The target is a type III pantothenate kinase from Bacillota, an enzyme that catalyses the first step of coenzyme A synthesis; the sequence shown may be one domain of it.

Target sequence: MLLTIDIGNTNVVAVVYDEKKERRFTQRFKTVKDDALLFYTHWLKDDFLPHIHGLDLSAYCLSCVVPSITADVRSALTSVLGIDGINVSTRTVPDFVIHLVNPSELGADFIATAFGAMAKYDAPLILADLGSATKISVINANGEFEGGIISPGVGISIDALNRFIPHLPEIKMEVPANVIGKDTITSMQSGWLHGTIASVEGLADKIERELGMKSTRVLTGGYSISLHQDFTGFAFEEFLLNEGLYEIYHKTHDSF

The binder is a nanobody, a single antibody domain that meets its target mainly through three loops, CDR1, CDR2 and CDR3. Its residues are numbered sequentially along the chain shown.

Starting binder sequence: QVQLQESGGGLVQAGGSLRLSCVASGRTFSIKSYVWFRQAPGKERKFVAAISDGSTIYAESVKGRFTISRDNAKNTVHLQMNSLKPEDTAVYYCHSFSNDDTYGYWGKGTQVTVSS

Backbone model:
Amino acid sequence: MLLTIDIGNTNVVAVVYDEKKERRFTQRFKTVKDDALLFYTHWLKDDFLPHIHGLDLSAYCLSCVVPSITADVRSALTSVLGIDGINVSTRTVPDFVIHLVNPSELGADFIATAFGAMAKYDAPLILADLGSATKISVINANGEFEGGIISPGVGISIDALNRFIPHLPEIKMEVPANVIGKDTITSMQSGWLHGTIASVEGLADKIERELGMKSTRVLTGGYSISLHQDFTGFAFEEFLLNEGLYEIYHKTHDSF
Amino acid sequence: QVQLQESGGGLVQAGGSLRLSCVASGRTFSIKSYVWFRQAPGKERKFVAAISDGSTIYAESVKGRFTISRDNAKNTVHLQMNSLKPEDTAVYYCHSFSNDDTYGYWGKGTQVTVSS
């Protein structure tokens, strides 16, 4: 079985896949950056291994966008599990064409999300990841990484508003029925949540005009779990990044 | 690419000390982490100690006796082994990770033999 690990700035998502790409175990927790070698060693020994007792892990595939802890996490995996694995970067997928000024700057999360989507959907693709940042990836008709957009994430956006205007109330992540708010709560919720949806849908429209083609639109990321039903024209894929880690691992090992 | 070379192994009496070294060469500026493993004859390779920029971790069997350290100027990691026991007899391997590389790197090993 394959352990896939997505380490983002806010959350860790671990998924164990069998040889048929069926999810056998999933775990999600907040990213820990302090004393990472110790923390991830304890997580693997005391929490993860007990839940997967009787499952035979043969390898891991890691996406980590927190450079300060990547080596610590890999050391913990090797030390506790005694298995080899790969760390995803542009060097892992040398045949993946990247149309950025500096292709080596493309993060593992963008790579894994692209491979997850390309395994299920035909290019061209627009991939919206509602994580710590709101990220939009564009895969062109040739299956190449065309470019992307990075903006403040759902959580960052509301935290910034409350930090700089502290008299505004704390609000729940609930999309109001109407866009025009009639009180402070619904006005804030509309700007926050309808604003996020409108931004992503509007940028997707602009991207399609730049490409000259309609694209398949895919929504993923932690905040999309709560918001996906309010989007129009997006397919929802909760584990898209981890599915991409599965695809990258098998592509790398079939080629090796 | 990175190449790792261990040294400092040998024969020592129980209760004695050894200091292992692992020198990295090649693309060494990318190395973030070092791990020591050991393998006794006929047994599986086992974790001993790991070091990164911010922390160290030890196998329970060596905690308090072994100390891992690194000298970044010399691209070297050390394992100070004190109060050695016959069960510490093994080939000791150095292993490293970088942030960018798909795979980690292994040294060829150095033999430690602790006589009673």
């Amino acid at each position: 079985m394959l352990l896939t690990i997505d380490i983002g700035n806010t959350n860790v998502v671990a998924v164990v896949y069998d040889e048929k790409k069926e999810r056998r175990f999933t775990q999600r927790f907040k990213t820990v950056k302090d004393d990472a070698l110790l923390f991830y060693t304890h997580w693997l020994k005391d929490d993860f291994l007990p839940h997967i007792h009787g499952l035979d892990l043969s390898a891991y595939c890691l996406s980590c966008v927190v450079p300060s802890i990547t080596a610590d996490v890999r050391s913990a995996l090797t030390s506790v599990l005694g298995i080899d694995g790969i760390n995803v970067s542009t060097r892992t997928v040398p045949d993946f064409v990247i149309h950025l000024v500096n292709p080596s700057e493309l993060g593992a999360d963008f790579i894994a999300t692209a491979f997850g989507a390309m395994a299920k959907y035909d290019a061209p693709l627009i991939l919206a990841d509602l994580g710590s940042a709101t990220k939009i990836s564009v895969i062109n008709a040739n299956g190449e990484f065309e470019g992307g957009i990075i903006s403040p994430g759902v959580g960052i956006s509301i935290d910034a508003l409350n930090r700089f205007i502290p008299h505004l109330p704390e609000i729940k992540m609930e999309v109001p029925a109407n866009v025009i708010g009639k009180d402070t709560i619904t006005s804030m919720q509309s700007g926050w949540l309808h604003g996020t949806i409108a931004s992503v849908e509007g940028l997707a429209d602009k991207i399609e005009r730049e490409l000259g083609m309609k694209s398949t639109r895919v929504l993923t990321g932690g905040y999309s779990i709560s918001l996906h039903q309010d989007f129009t024209g997006f397919a929802f894929e909760e584990f898209l990044l981890n599915e991409g880690l599965y695809e990258i691992y098998h592509k790398t090992h079939d080629s090796f | 690419q990175v190449q790792l070379q261990e040294s400092g192994g040998g024969l020592v009496q129980a209760g004695g000390s050894l200091r292992l070294s692992c020198v990295a060469s090649g693309r060494t500026f990318s190395i973030k982490s070092y791990v020591w493993f050991r393998q006794a004859p006929g047994k599986e390779r086992k974790f001993v100690a790991a070091i990164s920029d911010g922390s160290t971790i030890y196998a329970e069997s060596v905690k308090g006796r072994f100390t891992i350290s690194r000298d970044n100027a010399k691209n070297t990691v050390h394992l100070q082994m004190n109060s050695l026991k016959p069960e510490d007899t093994a080939v000791y391997y150095c292993h490293s990770f970088s942030n960018d590389d798909t795979y980690g790197y292994w040294g060829k090993g150095t033999q430690v033999t602790v006589s009673s």

The site is largely helical. Target residues L37, L38 and T41 offer a greasy patch, while a second helical stretch runs from T70 to S79 and includes A71, D72, R74, S75 and T78. Beside them lie the loop residues P67, S68 and S89, the strand residue N87, and R91. The surface therefore mixes small, oily and charged features. Structures and outcomes alike are computed: the effect of each swap is inferred from a structure prediction, not measured at the bench.

Each trial alters the current lead, the best design so far, which at first is the starting binder.

### Trial 1: S33I

A change is made to the binder: S33I. In CDR1, S33 hydrogen-bonds to the target's S75. The predicted outcome for binding is a large decline, so the current lead stays. The model does not place the new side chain reliably, so its contacts cannot be read. Isoleucine is much bulkier than serine and cannot replace the hydrogen bond, which may be the reason.

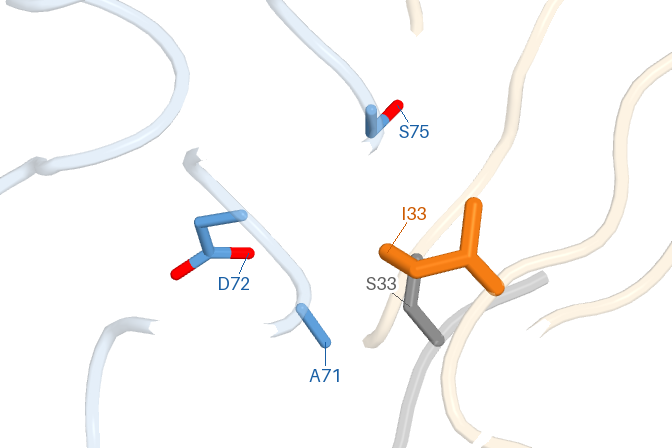
Close-up of S33I near target residues A71, D72 and S75, with the old side chain gray, the new one orange and the target's residues blue. Here and below, any dashes link polar atoms that lie close in one sampled model; only those that persist from model to model count as bonds in the text.

### Trial 2: I57M

The next swap is I57M, in CDR2. I57 packs against L37 and T41 on the target. If the binder is given I57M, it will likely bind the target worse, and the current lead is kept. The new contacts are too uncertain to describe. Both side chains are hydrophobic, so polarity is not the issue; methionine's longer, more flexible chain may simply fit this patch less well.

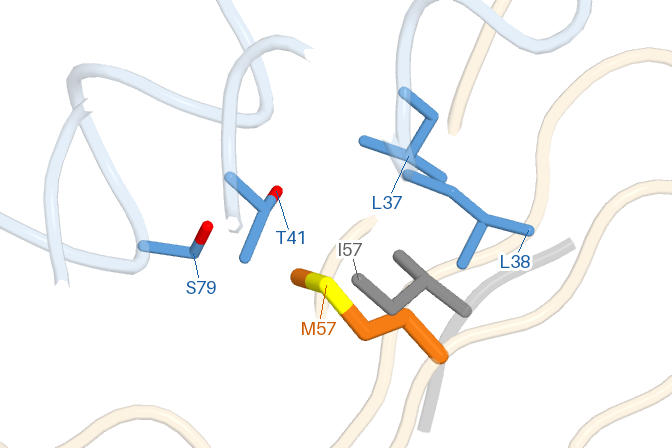
Close-up of I57M with target residues L37, L38, T41 and S79.

### Trial 3: N99K

This trial turns to CDR3 with N99K. The side chain of N99 hydrogen-bonds to the target's backbone at P67. Once N99K is introduced, the interaction between binder and target is predicted to weaken, and the current lead does not change. No dependable position emerges for the lysine. A long, charged chain is probably a poor substitute for asparagine's short, neutral amide here.

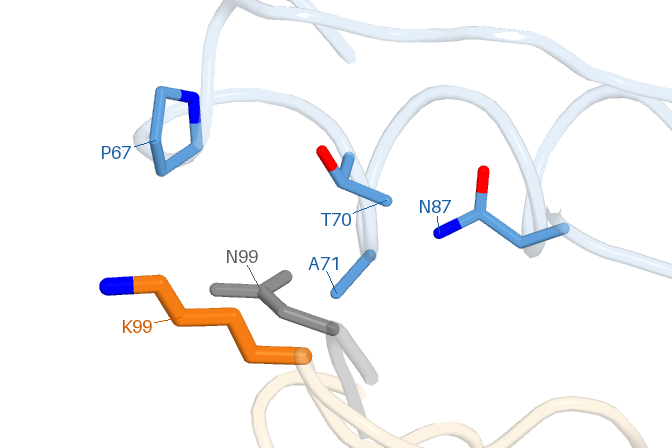
Close-up of N99K with target residues P67, T70, A71 and N87.

### Trial 4: N99R

A change is made to the binder: N99R. It replaces the same asparagine, with the same hydrogen bond to the backbone of P67. The predicted outcome for binding is a decline, and N99 remains in the current lead. Again the new side chain's contacts cannot be trusted. Arginine shares lysine's length and positive charge, so the same inference covers both swaps.

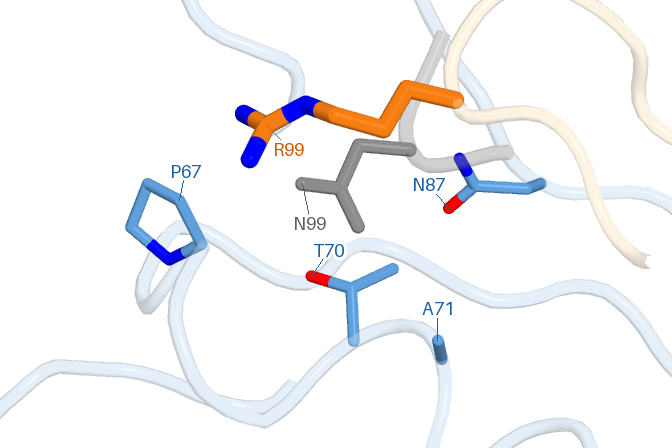
Close-up of N99R, laid onto the earlier design's pose, with target residues P67, T70, A71 and N87.

### Trial 5: D101E

The swap is D101E, also in CDR3. D101 forms a salt bridge with the target's R91, and its backbone hydrogen-bonds to R74. If the binder is given D101E, it will likely bind the target better, and the new design becomes the current lead. E101 keeps both contacts, while the binder's Y103 gains packing against H253. Glutamate preserves the negative charge that suits R91, but the contacts at this position do not explain why it should surpass aspartate.

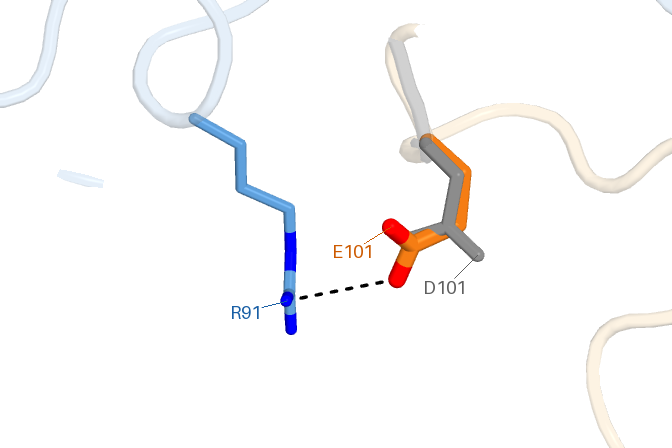
Close-up of D101E with target residue R91.

### Trial 6: T102D

Next door, the swap is T102D. T102 packs on the target's I86 and T92 and hydrogen-bonds to T92; its backbone also bonds to R74 and to the backbone of N87. Once T102D is introduced, the interaction is predicted to weaken greatly, so the current lead, with E101, stands. The aspartate's contacts are unresolved. In this version of the binder, a charged side chain may be a poor replacement for threonine's packing on oily I86.

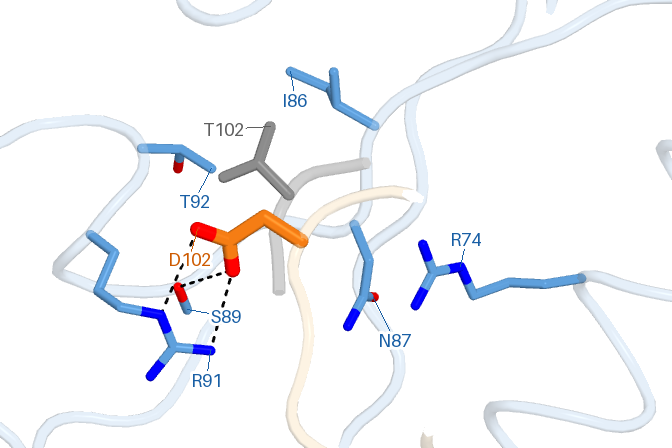
Close-up of T102D with target residues R74, I86, N87, S89, R91 and T92.

### Trial 7: F97Y

A change is made to the binder: F97Y. In CDR3, F97 packs on R74, S75 and T78 of the target. The predicted outcome for binding is a decline, and the current lead keeps its phenylalanine. The model gives no trustworthy view of the tyrosine. The two side chains differ only by a hydroxyl group, which may be hard to accommodate, but the contacts do not settle the matter.

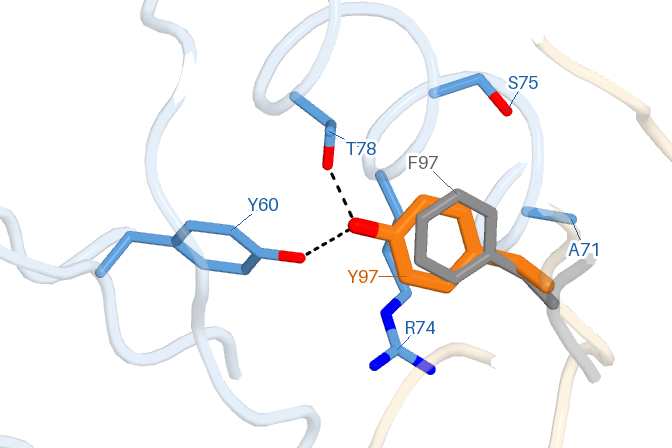
Close-up of F97Y with target residues Y60, A71, R74, S75 and T78.

### Trial 8: V35A/A50M/T102L

Three swaps arrive together: V35A in CDR1, A50M in CDR2 and T102L in CDR3. V35 packs on the target's S75, A50 makes only marginal contact with L37, and T102 has the packing and hydrogen bonds described in trial 6. If the binder is given V35A/A50M/T102L, it will likely bind the target much worse; the current lead is retained. None of the replacements is placed dependably. Leucine cannot restore threonine's side-chain hydrogen bond, but the blame cannot be divided among the three.

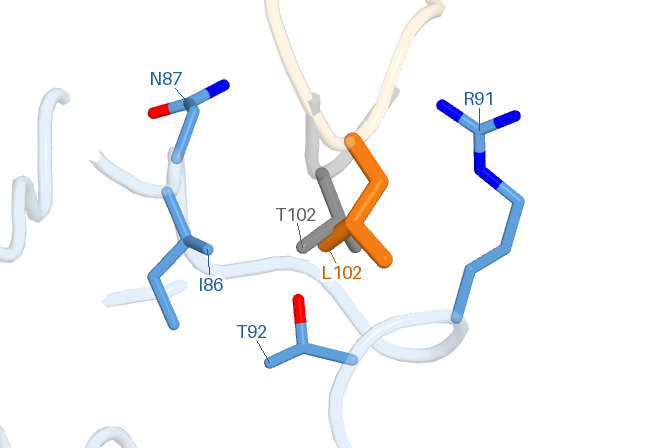
Close-up of T102L, one of the three swaps, with target residues I86, N87, R91 and T92.

### Trial 9: K32I/D100A/G104A

This trial combines K32I in CDR1 with D100A and G104A in CDR3. K32 packs on the target's A71. D100 forms a salt bridge with R91, and its backbone hydrogen-bonds to S89. G104 only grazes R74. Once K32I/D100A/G104A is introduced, the interaction is predicted to weaken greatly, and the current lead is unchanged. The new contacts are unclear. Alanine cannot pair with R91's charge, which may contribute, though the swaps were not tested apart.

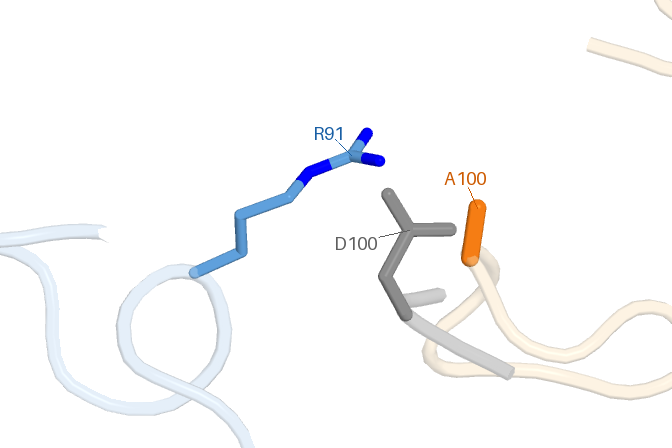
Close-up of D100A, one of the three swaps, with target residue R91.

### Trial 10: F97D

A change is made to the binder: F97D. The phenylalanine being replaced packs on the target's R74, S75 and T78. The predicted outcome for binding is an improvement, and the design with D97 becomes the current lead. D97 forms a salt bridge with R74, hydrogen-bonds to S75 and packs on A71 and R74. Elsewhere, D100 loses its backbone hydrogen bond to S89. The likely gain is the pairing of opposite charges with R74, which neither phenylalanine nor tyrosine can provide.

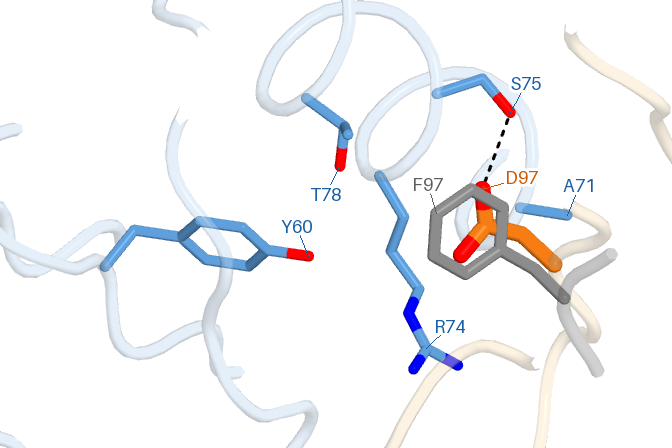
Close-up of F97D with target residues Y60, A71, R74, S75 and T78.

### Trial 11: S52W

The swap is S52W, in CDR2. S52 packs on the target's L37 and hydrogen-bonds to D72. If the binder is given S52W, it will likely bind the target much worse, so the current lead keeps S52. The tryptophan's contacts cannot be read with confidence. Its large ring system probably needs more room than the small serine occupies.

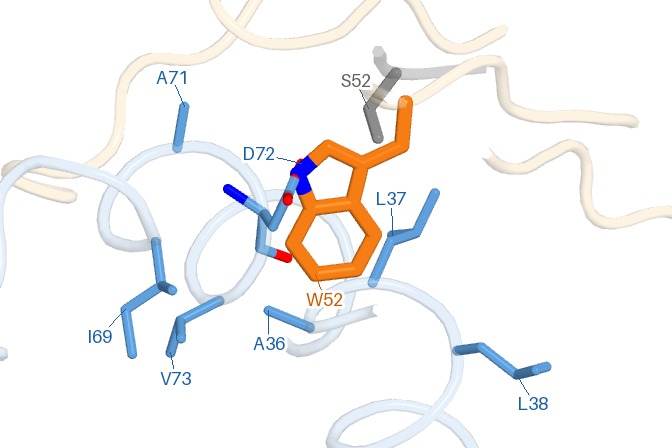
Close-up of S52W, laid onto the earlier design's pose, with target residues A36, L37, L38, I69, A71, D72 and V73.

### Trial 12: S98Y

In CDR3, the swap is S98Y. The backbone of S98 hydrogen-bonds to the target's R74. Once S98Y is introduced, the interaction is predicted to weaken greatly, and the current lead holds. How the tyrosine sits is uncertain. Because the listed bond comes from the backbone, the likelier problem is bulk: a large aromatic ring replaces a very small side chain.

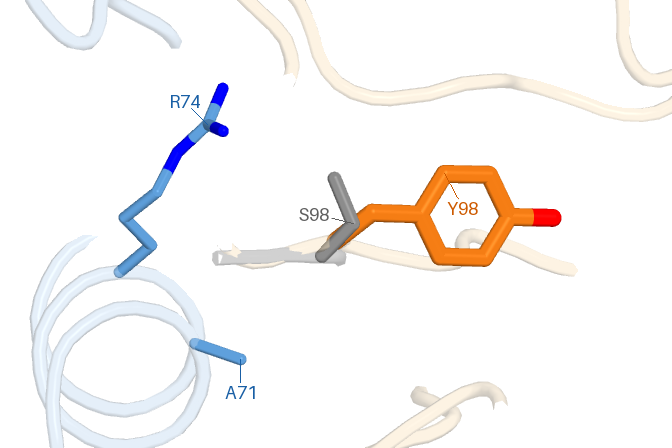
Close-up of S98Y with target residues A71 and R74.

### Trial 13: S33V/D53G/T102D

A change is made to the binder: S33V/D53G/T102D. S33 hydrogen-bonds to the target's S75, D53 in CDR2 has no steady contact, and T102 packs on I86 and hydrogen-bonds to T92, with backbone bonds to R74 and N87. The predicted outcome for binding is an improvement, and the triple swap enters the current lead.

V33 now packs on A71, D72 and S75, while D102 hydrogen-bonds to S89 and forms a salt bridge with R91. G53 still has no steady contact. Elsewhere, S55 gains a hydrogen bond to D35, and N99 shifts toward P67 and S68, but D97 loses its bond to S75. The charge pairing at R91 is a plausible contributor. Still, T102D alone fared badly in an earlier lead, before F97D, and no trial separates these three swaps.

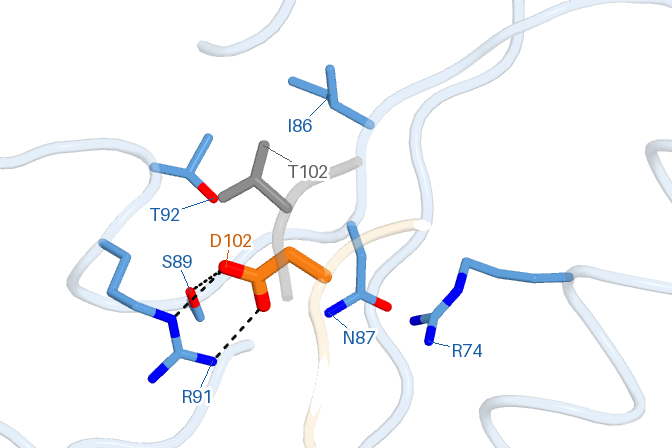
Close-up of T102D, one of the three swaps, with target residues R74, I86, N87, S89, R91 and T92.

### Trial 14: S52N/D102T/Y103P

The swaps are S52N in CDR2 with D102T and Y103P in CDR3. S52 packs on the target's L37 and hydrogen-bonds to D72; D102 bonds to S89 and pairs with R91; Y103 makes slight contact with R74. If the binder is given S52N/D102T/Y103P, it will likely bind the target much worse, and the current lead survives intact. The replacements' contacts are not resolved. Threonine cannot keep the salt bridge to R91, a possible factor, but the three effects remain tangled.

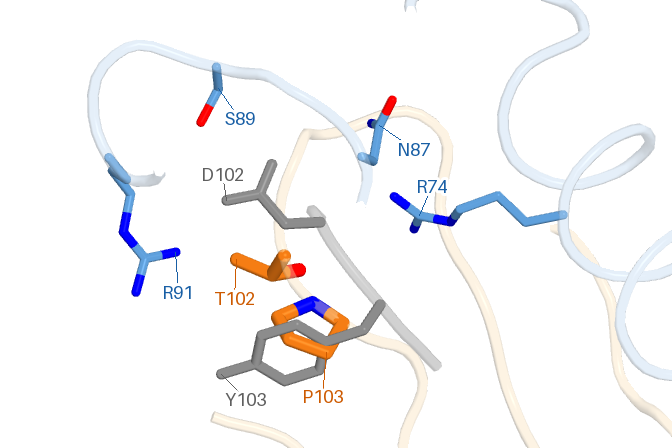
Close-up of D102T and Y103P with target residues R74, N87, S89 and R91.

### Trial 15: S52R

The swap is S52R, at the serine that touches the target's L37 and D72. Once S52R is introduced, the interaction is predicted to weaken greatly, and the current lead is not replaced. The arginine has no reliable placement. Its positive charge might seem suited to acidic D72, so size is the likelier obstacle, as it may be for tryptophan.

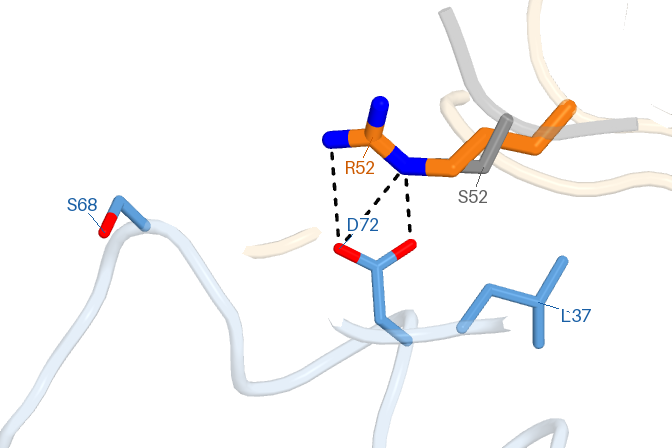
Close-up of S52R with target residues L37, S68 and D72.

### The final design

The overall best is the design from trial 13, which carries S33V, D53G, F97D, D101E and T102D. It is predicted to bind far better than the starting binder.

Final binder sequence: QVQLQESGGGLVQAGGSLRLSCVASGRTFSIKVYVWFRQAPGKERKFVAAISGGSTIYAESVKGRFTISRDNAKNTVHLQMNSLKPEDTAVYYCHSDSNDEDYGYWGKGTQVTVSS

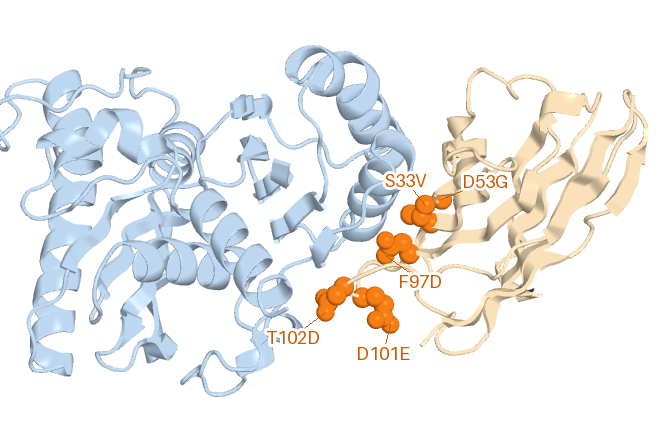
The whole final complex, with the target pale blue, the binder pale orange and the side chains that differ from the start shown as orange spheres.

### What this target wants from a binder

The predictions favor a binder that answers the target's arginines with acids. At position 97, aspartate pairs with R74 and surpasses both aromatic residues tried. At 101, glutamate is favored over aspartate, though the contacts do not say why. At 102, aspartate pairs with R91 in the final design, but its value seems to depend on the surrounding sequence.

Close packing calls for restraint. Serine is favored at 52, where it meets L37 and D72; tryptophan and arginine both fare far worse, and asparagine was tried only in company. Serine at 98 is likewise favored over tyrosine. At 33, valine appears in the successful combination while isoleucine alone does badly, so a modest side chain looks safer, with valine's own share unknown.

Asparagine suits 99, where it reaches the target's backbone around P67 and S68; long, positively charged chains are best avoided there. Isoleucine at 57 suits the oily patch of L37, L38 and T41 better than methionine. K32, which packs on A71 and pairs with D72 in the final model, is worth keeping, although its replacement was tested only alongside others. The framework residues F37, F47 and W106 also pack on T78 or S79, but no trial probes them.